Student: The target is 2-amino-4-hydroxy-6-hydroxymethyldihydropteridine pyrophosphokinase from Bacteroidota, with this sequence: MIGMYHKVLISLGSNMGNRKENINQAIQSIQLRLGGILAQSPLYQSPSWGYEDNSYFNNILCLSSSMQPLELMEILLQIELIQGRKRKQTEGYLARTIDIDIVLIEGLVIDHPKLKVPHPRMHLRRFVLKPAVDIAPDWIHELKFQSLSELLIQCKDDSKIKQVG

The starting minibinder is: DAEFRRIQSAMQDIMAEAERGPVPKGVLRQARRDIERLMRKIERALAAGGLSGAEEHRLKKQYRALQAMLRQALVLLAQ

A model of the two together, with the target as the first chain:
């Protein structure tokens, strides 16, 4: 119990400013505040919605952490805040400097108003599944009982994402 | 392999049913027994050796999925 470590998958996304640098800064902050980075995926670019030219860059980190899930979530929210989370309204859509989300925690299901694990929409999002498969293809989704590779194969999101880093 | 897919499908159906209301304990206990039985078969196959790398990888992946199924079955049984 005490000192038990879990693997955690975390999604990073940015759609404003220098998107690569925003993600790199978030990774550095995560390493400083949390440590335990086991792997990071390639960086991917998703198509922007509508006429807006604010496409997202996304990747996935795998961490080892002994922190309680809600405590982990709060630290990640602080990192988003400190990095200057900015909102920019364009065509009814808010742009952000950095988005950080917990996607999976190994062996856990959490259904809390502030945190749901597995992330309830991860299996619908190619920009999450593809980079997650790059670093953790055999990880089992706790509620679907399938590997991330299997979820990517059946994913109906056909967005044309491309590797940019 | 057919046994794994049958158990997986049954547990996926159980999880969907559980969102709508309680699942009968008898159904859950049968699923638990089926899961544990297949886990023991896989444990023995892995311990015996003689598997190709691909076969071993496939069985280990199935085993991890069965562990997830067992955890969820036990959560539902405790309710």

Tutor: Every structure and outcome we discuss is a computational prediction, not a measurement.

Student: The binder's Met11, in helix 1, packs against the target's Phe145. If I introduce p.Met11Arg, does predicted binding go down?

Tutor: Yes, it drops sharply, and the variant has no reliable placement on the target. Arginine probably fails because it puts a charge where a hydrophobic side chain meets an aromatic ring.

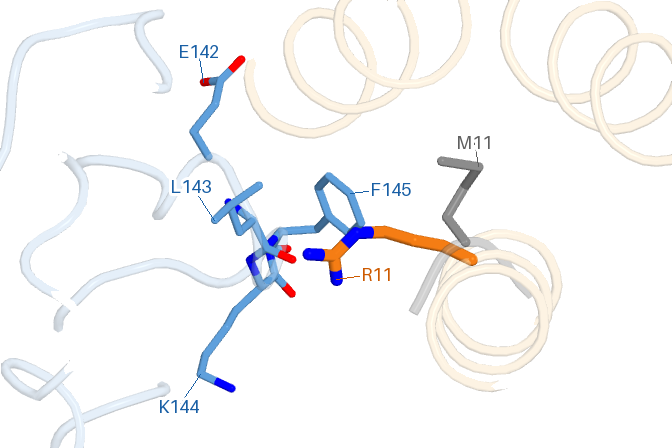
p.Met11Arg overlaid on the parent's pose near target Glu142 to Phe145, with the old side chain gray, the new one orange and target residues blue. Each close-up shows one of several predicted models, with close polar atoms joined by dashes; the text follows the consensus of the predictions, so the two can differ.

Student: Binder Gly53, in helix 3, has no lasting contact with the target. What does p.Gly53Pro do to the modelled strength of the complex?

Tutor: Nothing notable, so the parent sequence stays. Proline makes no steady contact either, and this spot away from the interface seems to tolerate a stiffer backbone.

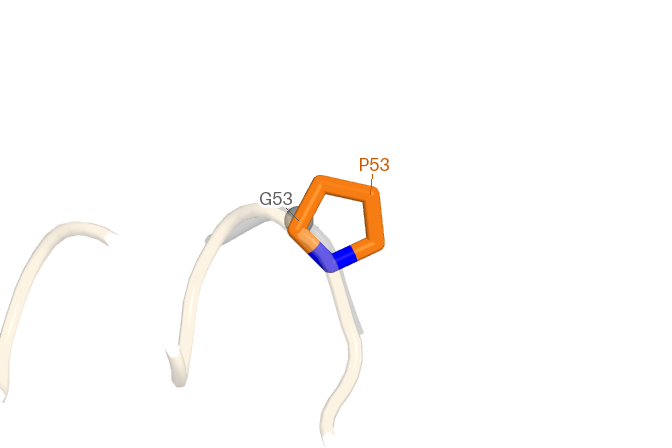
p.Gly53Pro, with no target residue near enough to draw.

Student: Gln72, in binder helix 3, rests against target Leu143 and Phe145. By your best estimate, does p.Gln72Asp strengthen, weaken or preserve binding?

Tutor: It weakens it greatly, by this estimate, leaving no dependable pose. Aspartate is shorter and charged, so it likely covers those hydrophobic residues poorly and resists losing its surrounding water.

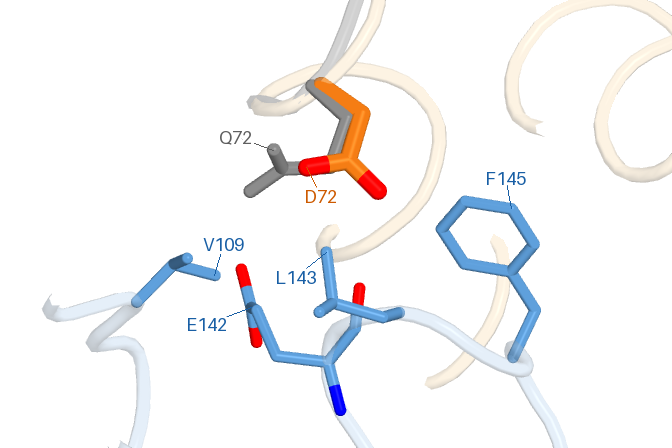
p.Gln72Asp overlaid on the parent's pose, with target Val109, Glu142, Leu143 and Phe145.

Student: Ala65, in the same helix, touches the target's Ile140. How would p.Ala65Asn change the binder's predicted engagement?

Tutor: It weakens engagement. Asparagine keeps the Ile140 contact, reaches target Phe145 and hydrogen-bonds to its backbone, but binder Ala68 loses touch with target Glu142. The new bond may not repay the cost of placing a polar amide among hydrophobic groups.

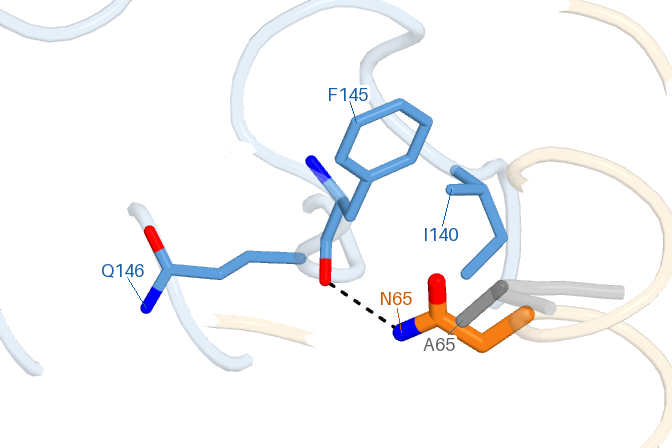
p.Ala65Asn beside target Ile140, Phe145 and Gln146.

Student: Arg71, in binder helix 3, forms a salt bridge with target Glu142. Does the p.Arg71Glu variant weaken or strengthen the computed association?

Tutor: It weakens it severely, and no convincing complex emerges. Reversing the charge presumably turns attraction to Glu142 into repulsion.

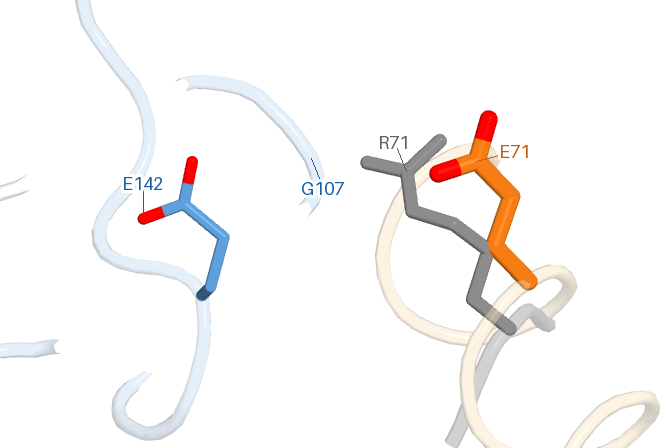
p.Arg71Glu with target Gly107 and Glu142.

Student: Suppose that salt-bridging arginine becomes neutral instead. After p.Arg71Gln, is the binder predicted to attach better than the parent sequence?

Tutor: No, it attaches far less well, again without a reliable pose. Glutamine would not repel Glu142, so the two mutations together suggest that arginine's positive charge, and perhaps its reach, is needed.

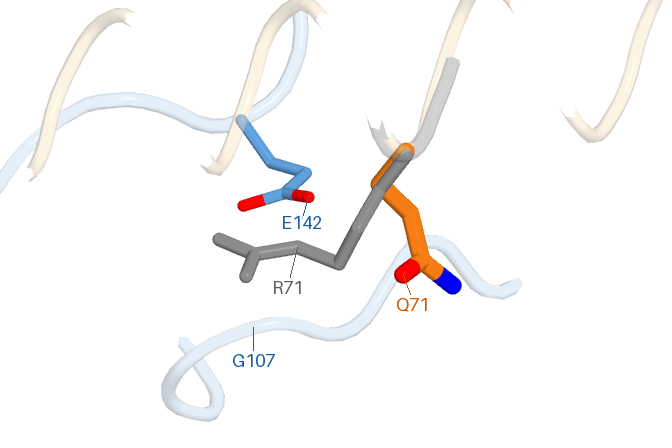
p.Arg71Gln overlaid on the parent's pose, with target Gly107 and Glu142.

Student: Gln8, in binder helix 1, hydrogen-bonds to the backbone of target Phe145. If I introduce p.Gln8Glu, does modelled binding go down?

Tutor: Yes, steeply, and the binder's position becomes uncertain. Glutamate has nearly the same shape, but its side chain cannot donate a hydrogen bond. That would matter if glutamine's partner is the backbone carbonyl.

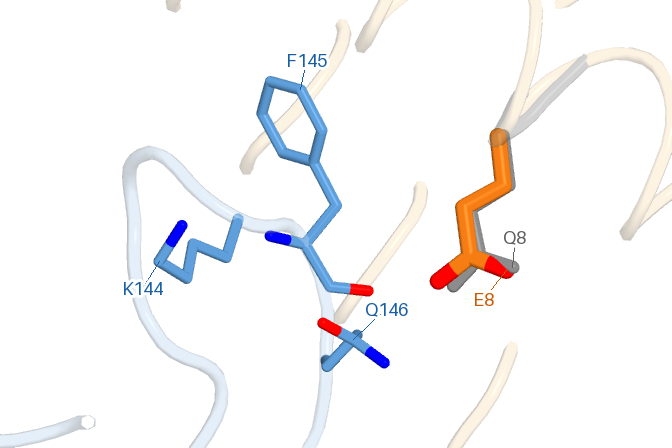
p.Gln8Glu overlaid on the parent's pose, with target Lys144, Phe145 and Gln146.

Student: Binder Arg64, in helix 3, only grazes target Asp138 and Ile140. What does p.Arg64Gln do to the predicted strength of the complex?

Tutor: It weakens it. Glutamine brushes the same residues, so the contacts don't explain the loss. Arginine may offer a longer-range attraction to Asp138.

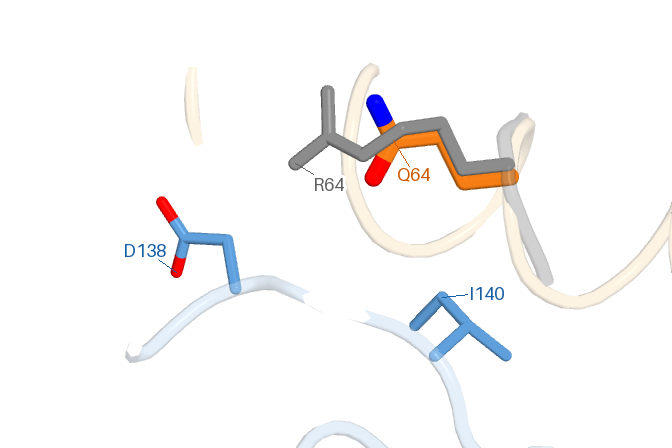
p.Arg64Gln near target Asp138 and Ile140.

Student: Back to binder Ala65, against target Ile140. Would you estimate that p.Ala65Glu strengthens, weakens or preserves binding?

Tutor: It weakens it drastically, by this estimate, with no trustworthy pose. Like the asparagine result, this suggests that the pocket by target Ile140 and Phe145 disfavors polar groups, and a full charge even more.

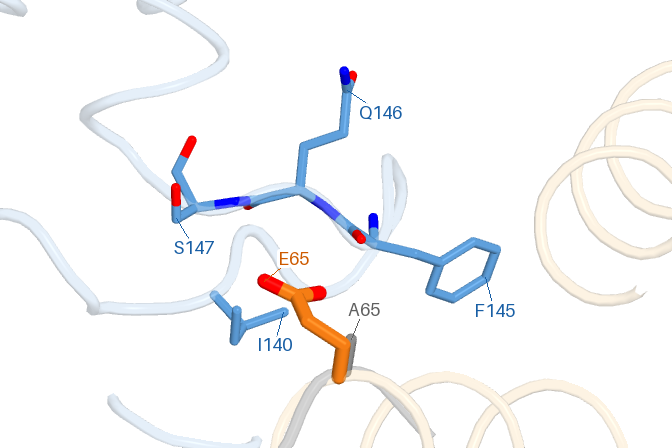
p.Ala65Glu overlaid on the parent's pose, with target Ile140, Phe145, Gln146 and Ser147.

Student: Lys61, in binder helix 3, lightly brushes target Asp138, Ile140, Ser147 and Glu150. How would p.Lys61Phe change engagement in the prediction?

Tutor: It leaves engagement about unchanged, and the mutation is not kept. The ring settles against Ile140 and Ser147, while binder Ala65 loses its own contact with Ile140. The gain and loss may cancel.

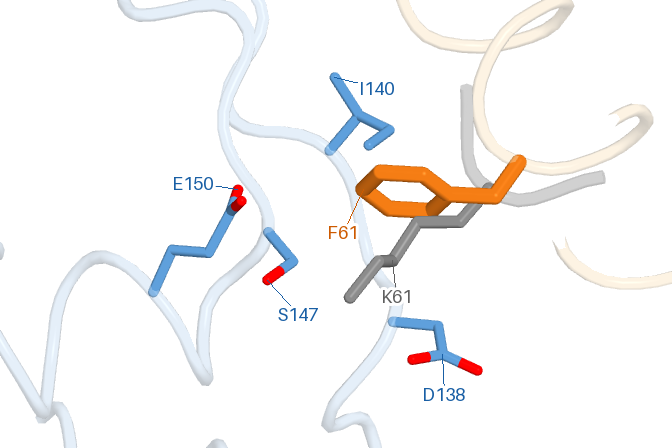
p.Lys61Phe among target Asp138, Ile140, Ser147 and Glu150.

Student: Consider binder Met11 again, lying on target Phe145. Does p.Met11Val weaken or strengthen the modelled association?

Tutor: It weakens it greatly. Valine still touches Phe145, but binder Ala68 and Arg71 both lose target Glu142, salt bridge included. Perhaps the shorter, branched side chain changes how the binder sits, with consequences along helix 3.

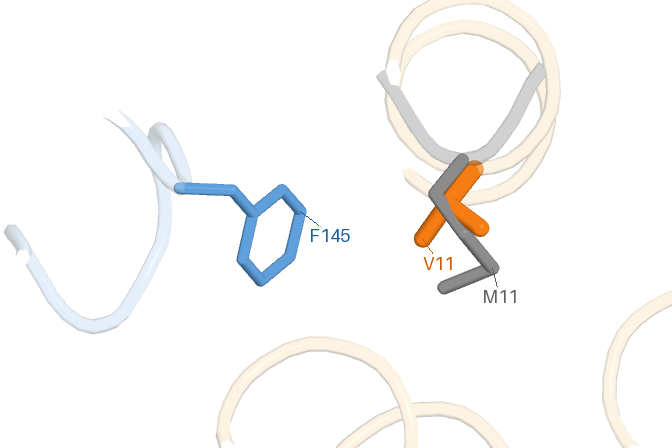
p.Met11Val next to target Phe145.

Student: And if binder Ala65, on target Ile140, becomes aromatic? After p.Ala65Phe, is attachment expected to improve?

Tutor: No, the binder attaches much less well. The ring contacts target Ile140, Phe145, Gln146 and Ser147, and binder Lys61 gains a salt bridge to target Asp138. However, binder His57 loses its hydrogen bond to Asp138, and Ala68 comes away from target Glu142. The ring is probably too bulky, gaining contacts by displacing its neighbors.

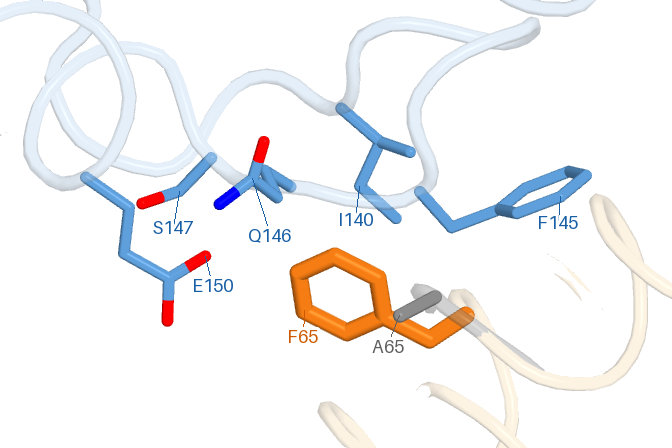
p.Ala65Phe with target Ile140, Phe145, Gln146, Ser147 and Glu150.

Student: Ala68, in binder helix 3, nestles against target Glu142 and Phe145. If I introduce p.Ala68Glu, does computed binding go down?

Tutor: Yes, it falls a long way, and no credible pose remains. Glutamate likely crowds a close approach while bringing negative charge next to Glu142. This step cannot separate size from charge.

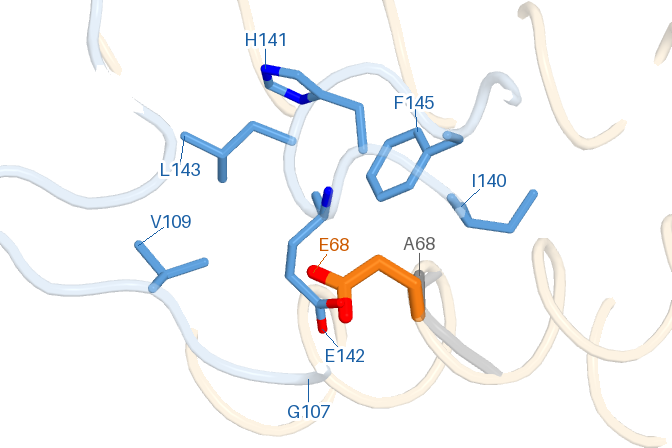
p.Ala68Glu overlaid on the parent's pose, with target residues including Ile140, Glu142 and Phe145.

Student: Return to binder Lys61, with its glancing contacts to target Asp138, Ile140, Ser147 and Glu150. What does p.Lys61Leu do to the complex's predicted strength?

Tutor: It strengthens it, and this variant becomes the parent sequence. Leucine packs against Asp138, Ile140 and Ser147 with no contacts lost elsewhere. It seems to fill the space better than flexible lysine, without the intrusion of phenylalanine.

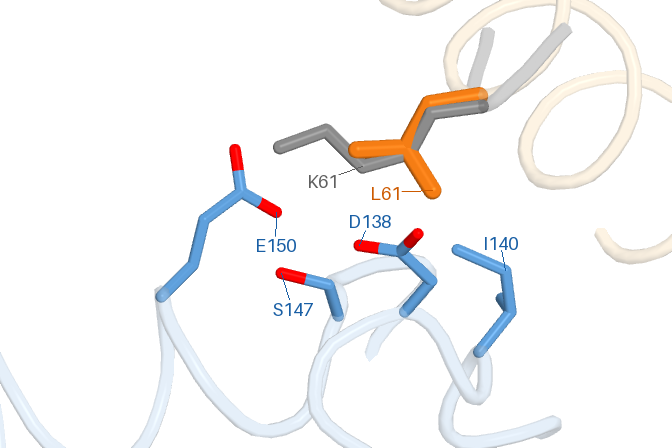
p.Lys61Leu among target Asp138, Ile140, Ser147 and Glu150.

Student: In this new parent, Gln12 of binder helix 1 hydrogen-bonds to the backbone of target Lys144. What is your estimate for p.Gln12Glu: stronger, weaker or preserved binding?

Tutor: Weaker, by this estimate. Glutamate holds no steady contact, although binder His57 now packs against target Asp138. A nearby lysine might seem to invite an acid, but the original bond is to its backbone and probably needs glutamine's amide as donor.

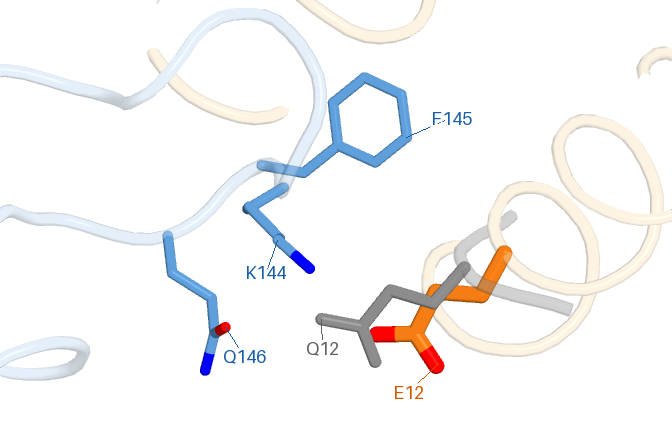
p.Gln12Glu near target Lys144, Phe145 and Gln146.

Student: With Leu61 in place, binder Met11 still lies against target Phe145. How would p.Met11Arg change modelled engagement now?

Tutor: It weakens engagement severely, once more with no settled pose. Better packing at position 61 apparently cannot offset a charge at this hydrophobic contact.

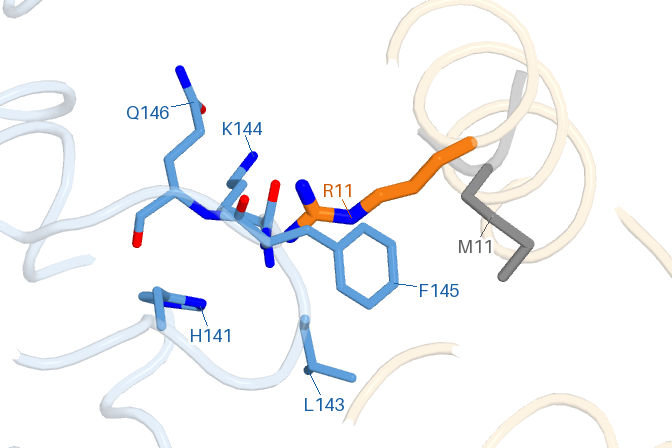
p.Met11Arg overlaid on the Leu61 parent's pose, with target His141 and Leu143 to Gln146.

Student: Does p.Met11Phe, at that same contact with target Phe145, weaken or strengthen the predicted association?

Tutor: It weakens it. The new ring still packs against Phe145, so the contacts alone give no explanation. Taken with valine and arginine, it suggests that the site prefers methionine's mix of length, flexibility and hydrophobicity.

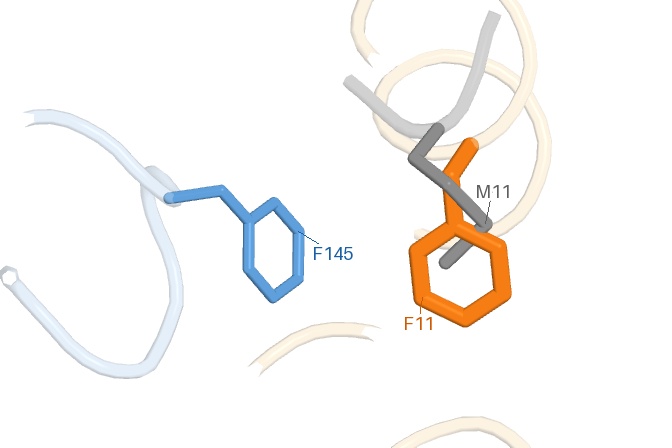
p.Met11Phe next to target Phe145.

Student: The parent still has Ala65, next to target Ile140. After p.Ala65Ile, is the binder predicted to attach better than before?

Tutor: Yes, it attaches better, and the mutation is kept. Isoleucine packs against both Ile140 and target Phe145. The pocket seems to suit a medium-sized hydrophobic side chain over polar asparagine, charged glutamate or bulky phenylalanine, though those were tried before Leu61 was present.

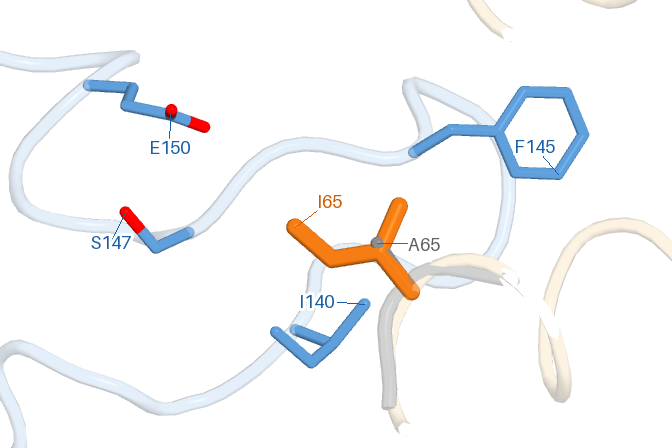
p.Ala65Ile with target Ile140, Phe145, Ser147 and Glu150.

Student: Which design comes out best overall?

Tutor: The one carrying p.Lys61Leu + p.Ala65Ile, which has a confidently modelled interface and is predicted to bind far better than the starting design. Its sequence is: DAEFRRIQSAMQDIMAEAERGPVPKGVLRQARRDIERLMRKIERALAAGGLSGAEEHRLKLQYRILQAMLRQALVLLAQ

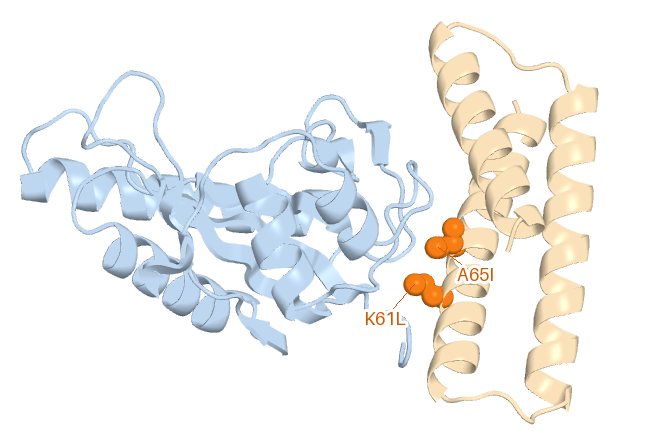
The final complex, with the target pale blue, the binder pale orange and the side chains that differ from the start as orange spheres.

Student: So what does this target want from a binder?

Tutor: The predictions favor covering the target loop from Asp138 to Ser147 with helices 1 and 3, centered on Phe145. Binder Met11, Met15, Ile65, Met69 and Gln72 all pack against that residue, with Ile65 also reaching target Ile140 and Gln72 reaching Leu143. Methionine is preferred at position 11, and medium-sized aliphatic side chains at 61 and 65, with Leu61 finally resting on target Asp138 and Ser147. Small Ala68 suits the close approach to target Glu142.

Around this core, the predictions favor glutamines at binder positions 8 and 12 for hydrogen bonds to the target backbone, and Arg71 for the salt bridge to Glu142. Binder Arg64 also looks worth keeping, and in the final model it hydrogen-bonds to the backbone of target Asp138, a residue that binder His57 bonds to as well. Met15, His57 and Met69 are never mutated, so their importance is inferred from contacts alone.

The predictions argue against acidic residues at binder positions 8, 12, 65, 68, 71 and 72, against neutralizing Arg64 or Arg71, and against arginine or valine at 11. Phenylalanine gains nothing at 61 and sets the design back at 11 and 65. What they favor is hydrophobic packing sized to the available space, which leaves the surrounding hydrogen bonds and salt bridge intact.